Scientist: How does a small helical binder grip a site where greasy side chains lie among charges and loop backbone that needs hydrogen-bond partners? The target is a bacterial MmcQ-like protein.

Its sequence is: MTLDDLHAYLRTKPDSIEDFPFGPEPSVYKIEGKMFALVIPSQDGWRINLKCPPDEAIQLRDVFTSVIPGYHMNKRHWNTINFPGDVPEAELQRQIDVSFALVVKGLPKAARLRLETRYGREALYC

The starting minibinder, of 69 residues, is: MSVEEYLEEFDRLIRERYEKGGEEVQEAGISVYAKFQKAGLLNFNPEDEKEFDERLSELLSELEEELEQ

Computed backbone of the complex, before any changes:
Amino acid sequence: MTLDDLHAYLRTKPDSIEDFPFGPEPSVYKIEGKMFALVIPSQDGWRINLKCPPDEAIQLRDVFTSVIPGYHMNKRHWNTINFPGDVPEAELQRQIDVSFALVVKGLPKAARLRLETRYGREALYC
Amino acid sequence: MSVEEYLEEFDRLIRERYEKGGEEVQEAGISVYAKFQKAGLLNFNPEDEKEFDERLSELLSELEEELEQ
Repeated sequence: MTLDDLHAYLRTKPDSIEDFPFGPEPSVYKIEGKMFALVIPSQDGWRINLKCPPDEAIQLRDVFTSVIPGYHMNKRHWNTINFPGDVPEAELQRQIDVSFALVVKGLPKAARLRLETRYGREALYC
Repeated sequence: MSVEEYLEEFDRLIRERYEKGGEEVQEAGISVYAKFQKAGLLNFNPEDEKEFDERLSELLSELEEELEQ
């Protein structure tokens, strides 16, 4: 999986908006104004910050060397994934889907219902 | 600046961005960090950097509970 493939996948999420609050990098991906992913340059590649259920976040850190507690973020709810690393492409895509779903579930009810009506629950929570 | 002084400033500035700017706490934390970094104000030794990272996480959790509940 290339960096371009990662960005392409992030842009496929329903109503995904890419923002550059600090210049051309980092890239911040939002749904209804809420962050679901950050893509940040690092010395040896890239870091992707993703929201994650707390128990799963701990499990992923135990399974993958490339997954660490969210750097400069709420470590209970966020992981940082070093890229390239030991997380396979399909698993990284799954973690992106989980982050997106969590953020959508936390949106105000009206915004959440509009998205559900427009895209269907499967597209948002799968 | 000490780790404690950084955390006091982050607390103040994150609250300001949440209240006035409408940013969620997590986004505000990133914004404040980026501003300090751009200004050259983040001069940690490795031990303090680790402490700050851990305590910033705790601060963000506390602010989310206080402000976003």

Colleague: It has to cover the nonpolar patches while satisfying the polar groups it buries. All structures and binding changes here are computed rather than measured.

Scientist: Is binding preserved, improved or reduced with phenylalanine in place of the binder's Ile30 and isoleucine in place of Asp53?

Colleague: Greatly reduced, in the prediction. Ile30, on helix 2, nestles against the target's Phe22, Met35, Leu38 and Met73. Asp53, on helix 3, hydrogen-bonds to the target's His72 backbone and pairs with its Lys75. The mutant cannot be placed reliably, so neither edit takes the blame alone. The starting design remains our reference, the best so far.

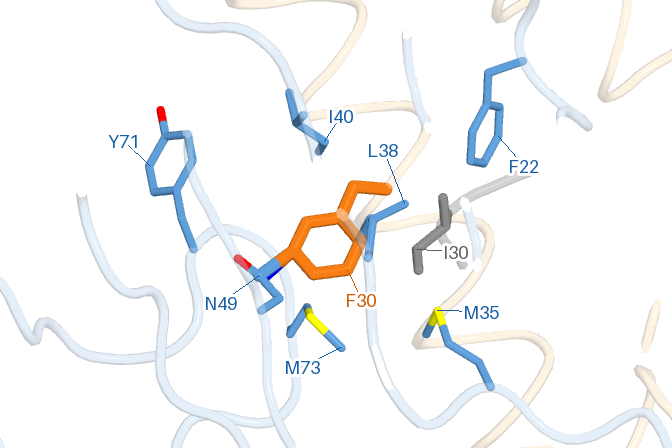
Phenylalanine in place of Ile30 near target Phe22, Met35 and Met73, with the old side chain gray, the new orange and target residues blue. These views use one predicted model apiece and draw its polar contacts as dashes; the discussion ignores those that don't recur across predictions.

Scientist: How's binding affected by histidine in place of Ser61?

Colleague: Positively, by prediction. This helix 3 serine only grazes target Asn74, whereas histidine hydrogen-bonds to it and rests against target Arg76. The longer reach probably helps, and this mutant becomes the reference.

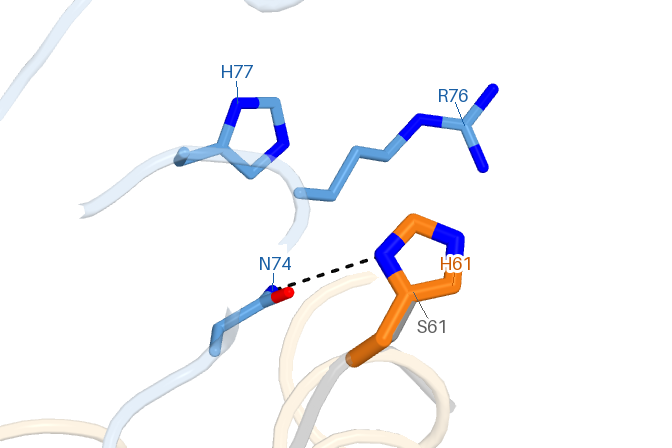
Histidine in place of Ser61, with target Asn74, Arg76 and His77.

Scientist: If the reference acquires aspartate in place of Glu24 and serine in place of Asp53, which way would binding move?

Colleague: Sharply downward, the model predicts. Binder loop position 24 keeps its salt bridge to target Lys34. Ser53 hydrogen-bonds to target Lys75 but gives up the charge pairing and the bond to the target's His72 backbone. That seems the likelier cause, though the edits come together.

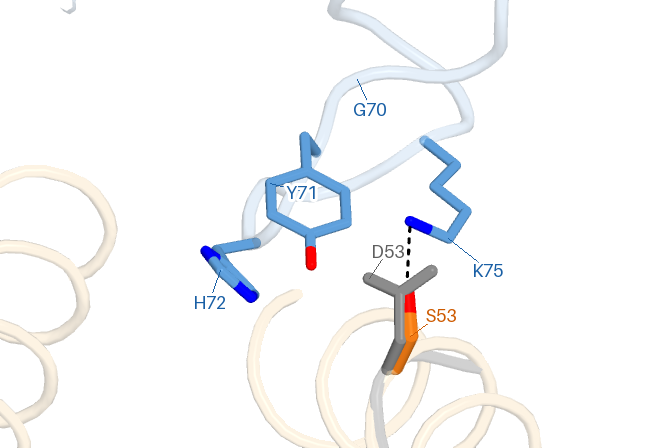
Serine in place of Asp53, with target Tyr71, His72 and Lys75.

Scientist: With valine in place of Tyr33, how does the binder compare with the reference?

Colleague: It is predicted to bind better, and the edit is kept. Either helix 2 residue touches target His72, but now the binder's Phe52 does too. Perhaps the smaller side chain makes room.

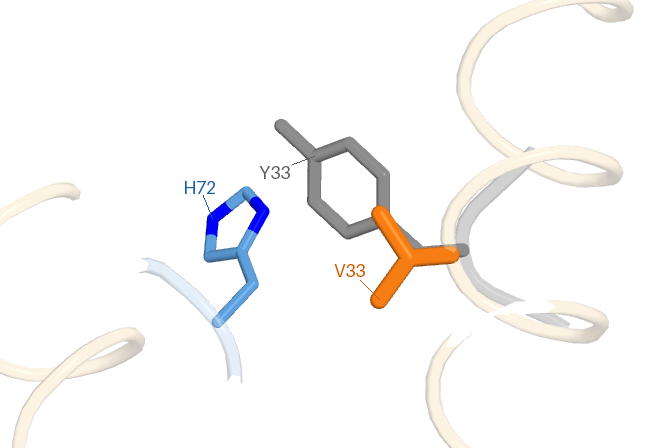
Valine in place of Tyr33, beside target His72.

Scientist: Is binding preserved, improved or reduced with lysine in place of Glu27?

Colleague: Predicted binding is much reduced. This helix 2 glutamate forms a salt bridge with target Lys30. Lysine puts a positive charge there, presumably turning attraction into repulsion.

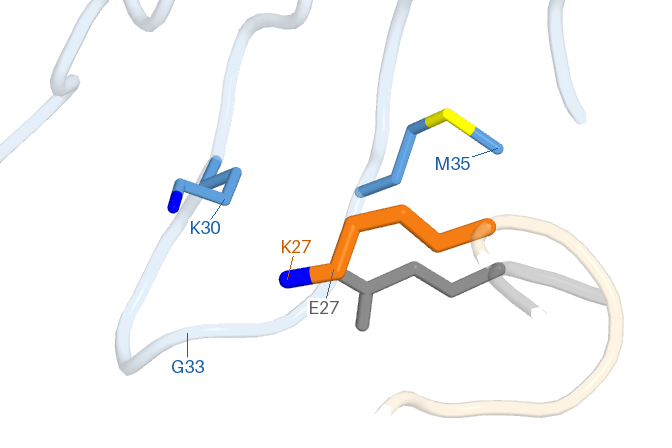
Lysine in place of Glu27, with target Lys30 and Met35.

Scientist: How's binding affected by glutamate in place of Asp53 and proline in place of Glu64?

Colleague: Very negatively, in the model, which finds no dependable arrangement. Glutamate may be too long for aspartate's niche, while proline cannot make Glu64's hydrogen bond to target Asn74 and may distort helix 3. Their effects can't be separated.

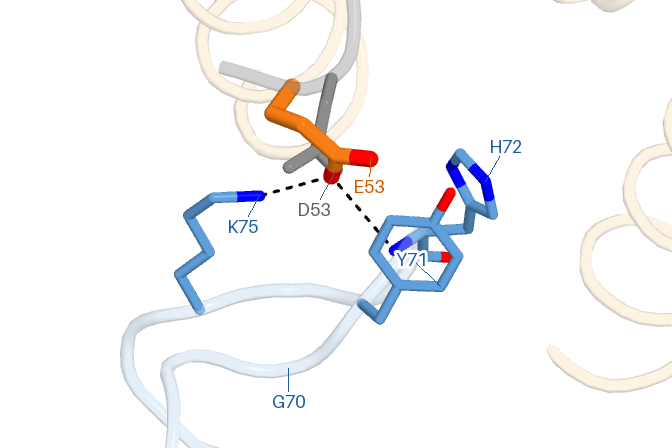
Glutamate in place of Asp53, with target Tyr71, His72 and Lys75.

Scientist: Which way would binding move with valine in place of Gln26?

Colleague: Probably nowhere; the prediction stays about flat, so the reference stands. On helix 2, valine still touches the target's Met35 and Trp78 but loses its Met73 and the bond to its Asn74 backbone. New backbone bonds from the binder's Glu24 and Ser57 may compensate.

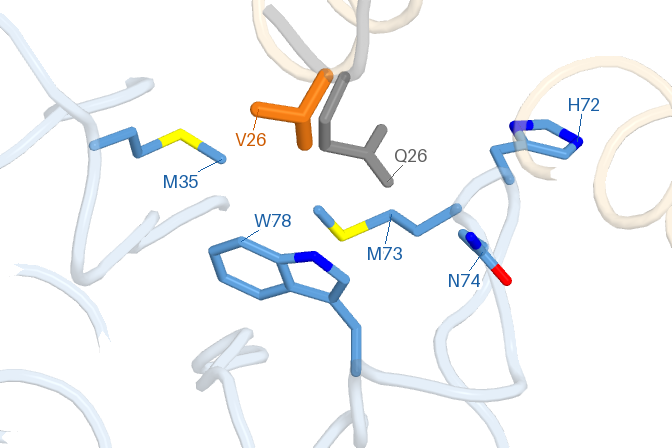
Valine in place of Gln26, with target Met35, Asn74 and Trp78.

Scientist: How does a mutant with alanine in place of both Ser31 and Leu60 compare?

Colleague: It is expected to bind far worse than the reference. Position 31, on helix 2, still touches target Phe22. On helix 3, though, alanine falls short of the target's Met73 and Asn74, which leucine covers. That lost packing is a plausible cause, but it isn't isolated.

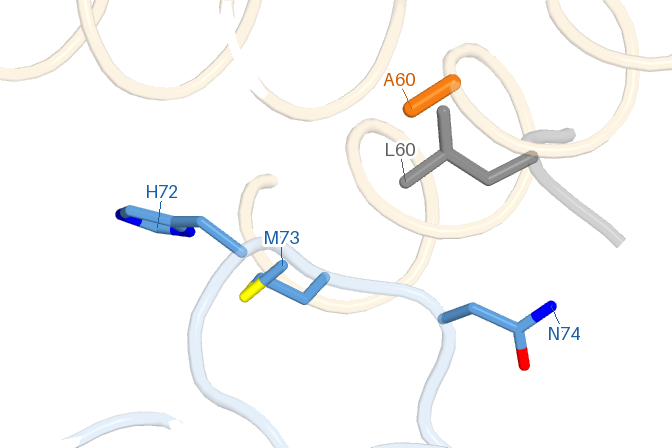
Alanine in place of Leu60, with target Met73 and Asn74.

Scientist: Does tyrosine in place of Asp53 preserve, improve or reduce binding?

Colleague: It reduces predicted binding severely. No trustworthy complex emerges, but a bulky neutral ring seems ill suited to replace a small acid beside target Lys75.

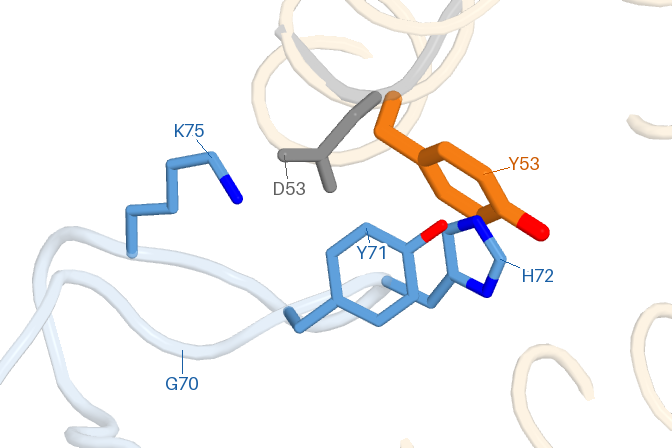
Tyrosine in place of Asp53, overlaid on the reference pose near target His72 and Lys75.

Scientist: And how's binding affected by leucine in place of Asp53?

Colleague: Very negatively, again by prediction and without a reliable pose. Leucine is close to aspartate in size, which suggests that charge and hydrogen bonding matter here.

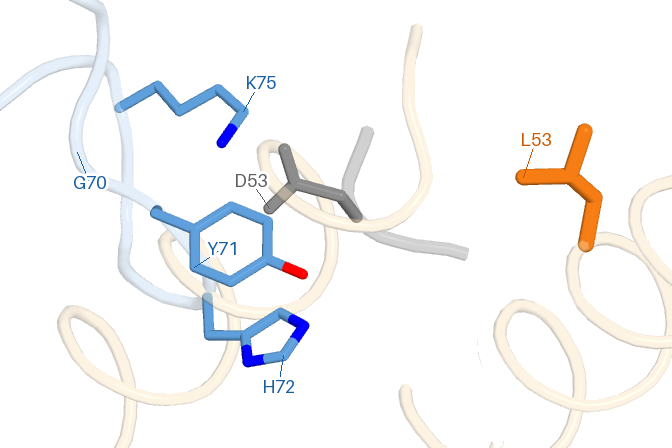
Leucine in place of Asp53, overlaid on the reference pose near target His72 and Lys75.

Scientist: Suppose the reference acquires valine in place of Ser31 and tryptophan in place of Leu56. Where would binding go?

Colleague: Far downward, the model suggests. Position 31 shifts from the target's Phe22 to its Pro21. On helix 3, tryptophan keeps leucine's contact with target His72 and bonds to its backbone, but the binder's Phe52 and Asp53 lose that histidine. The ring may crowd them out, although valine could contribute to the drop.

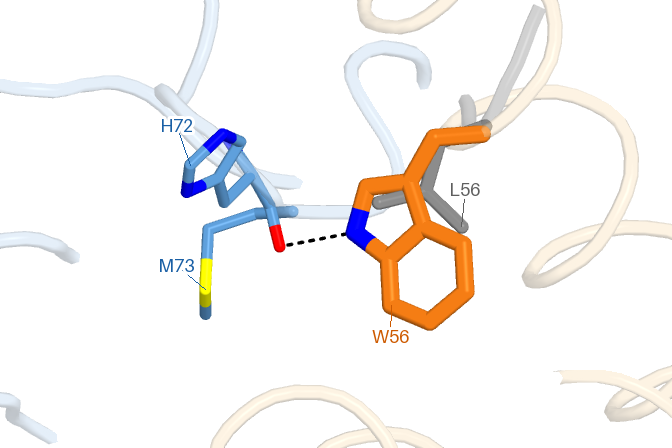
Tryptophan in place of Leu56, with target His72 and Met73.

Scientist: With isoleucine in place of Glu23 and leucine in place of Ile30, how does the binder compare?

Colleague: It binds better in the prediction, and both edits join the reference. Loop position 23 makes no lasting target contact either way. Leu30 trades the target's Leu38 for its His72, and binder Gln26 gains a bond to that histidine's backbone, while some packing elsewhere is lost. Leucine may fit better, but neither edit earns sole credit.

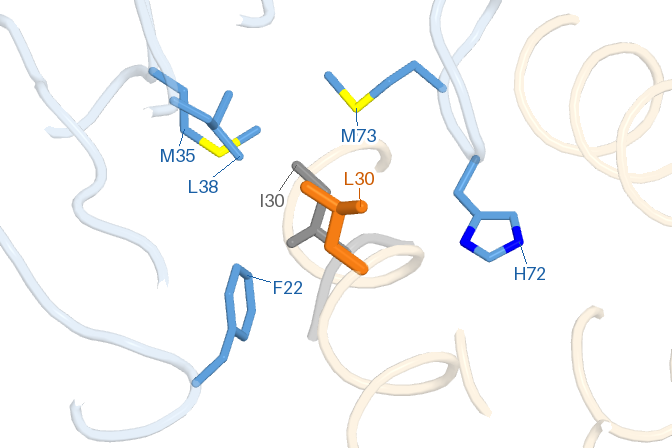
Leucine in place of Ile30, with target Phe22, Met35, His72 and Met73.

Scientist: Is binding preserved, improved or reduced with serine in place of Ala34 and arginine in place of Glu49?

Colleague: Strongly reduced, as modelled. Serine on helix 2 still touches target Phe22, while arginine on helix 3 loses glutamate's hydrogen bond to target Tyr71 and merely brushes it. Either that loss or a hydroxyl against a nonpolar ring could be responsible.

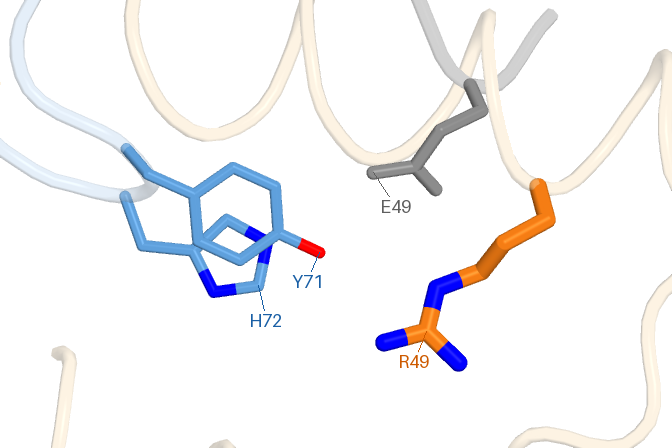
Arginine in place of Glu49, with target Tyr71 and His72.

Scientist: How's binding affected by lysine in place of Glu27 and isoleucine in place of Lys38?

Colleague: Very negatively, the model says, with no convincing placement. Isoleucine cannot make the bond from Lys38, on helix 2, to the target's Phe22 backbone. Still, the charge reversal is damaging alone and may be explanation enough.

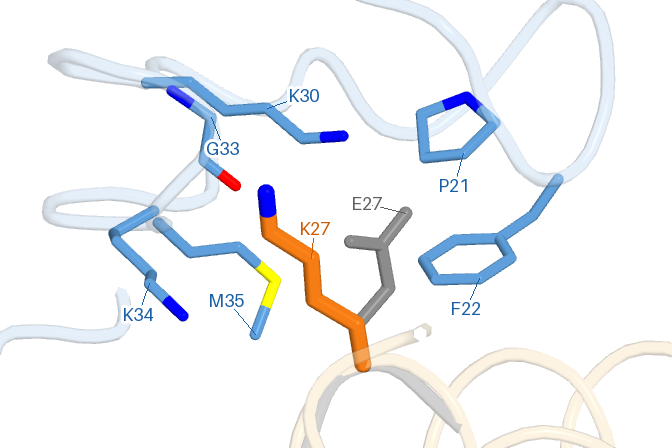
Lysine in place of Glu27, overlaid on the reference pose near target Phe22, Lys30 and Met35.

Scientist: Which direction would binding take with tryptophan in place of Ser57?

Colleague: Steeply downward, by prediction. This helix 3 serine bonds to the target's Lys75 backbone. Tryptophan lies against the target's Asn74 and Lys75 without that bond, and the binder's Leu60 and His61 lose hold of that asparagine. It probably needs too much room.

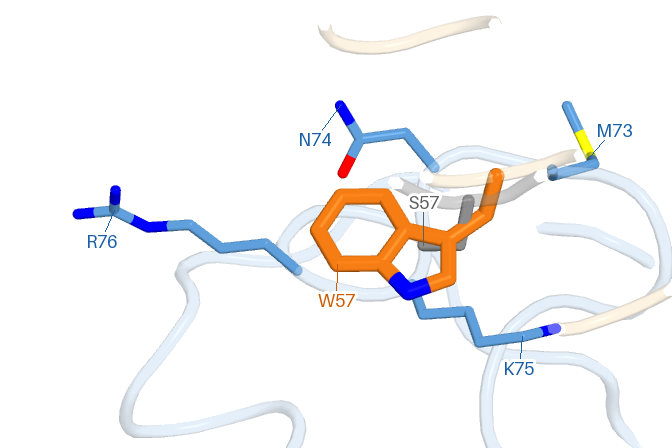
Tryptophan in place of Ser57, with target Asn74 and Lys75.

Scientist: How does phenylalanine in place of Gln26 compare with the reference?

Colleague: That mutant is predicted to bind far worse. The ring reaches target Trp78 but forfeits bonds to the target's His72 and Asn74 backbone, and the binder's Lys38 and Leu60 lose contacts too. Valine can't make those bonds either and is tolerated in an earlier reference, so bulk may be the problem.

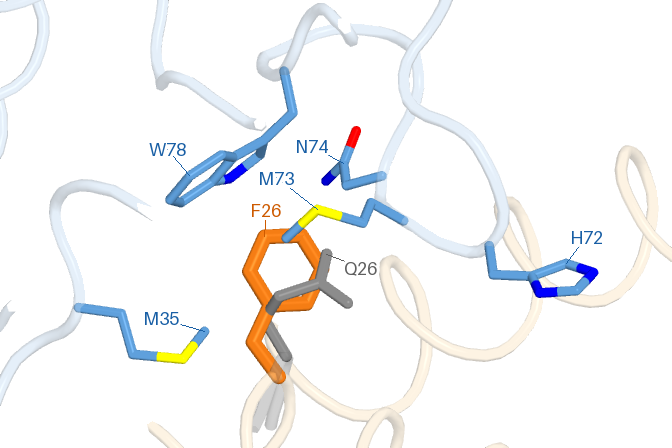
Phenylalanine in place of Gln26, with target Met35, Met73, Asn74 and Trp78.

Scientist: Is binding preserved, improved or reduced with aspartate in place of Glu49?

Colleague: Preserved, in the prediction. The shorter acid still hydrogen-bonds to target Tyr71, which apparently suffices. The reference is unchanged.

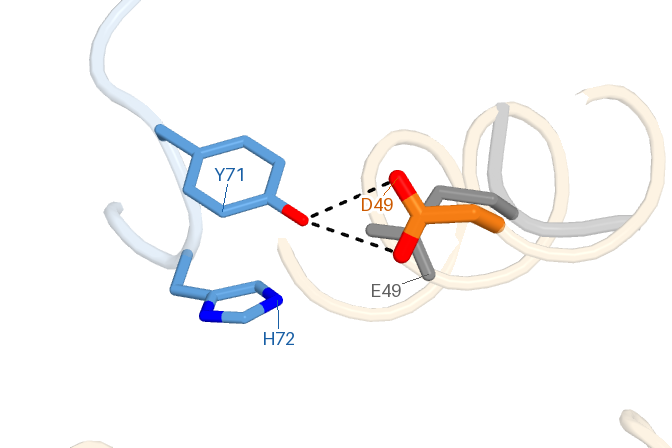
Aspartate in place of Glu49, with target Tyr71 and His72.

Scientist: Which design is best overall?

Colleague: The one carrying Ile23, Leu30, Val33 and His61. It is predicted to bind far better than the start, with a confidently modelled interface.

Its sequence is: MSVEEYLEEFDRLIRERYEKGGIEVQEAGLSVVAKFQKAGLLNFNPEDEKEFDERLSELLHELEEELEQ

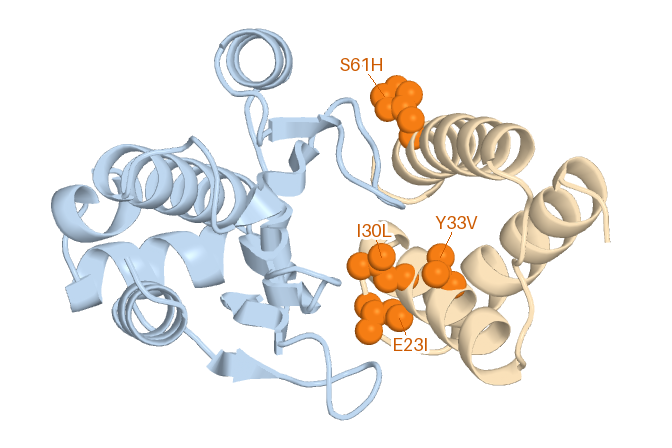
The final complex, with the target pale blue, the binder pale orange and side chains that differ from the start as orange spheres.

Scientist: So what does this target want from a binder?

Colleague: The predictions favor moderately sized nonpolar side chains in the middle: Leu30 against the target's Phe22, Met35 and Met73, Val33 and Leu56 against its His72, and Leu60 over its Met73 and Asn74. Around them they favor acids, with Glu27 facing target Lys30, Asp53 engaging the target's Lys75 and His72 backbone, and either acid at binder position 49 for target Tyr71. A small Ser57 and a longer, hydrogen-bonding His61 complete the hold on that target loop. They disfavor reversing the charge at binder position 27, removing the acid at 53, and placing large rings at 26, 57 and possibly 56, where new contacts come at the expense of existing hydrogen bonds.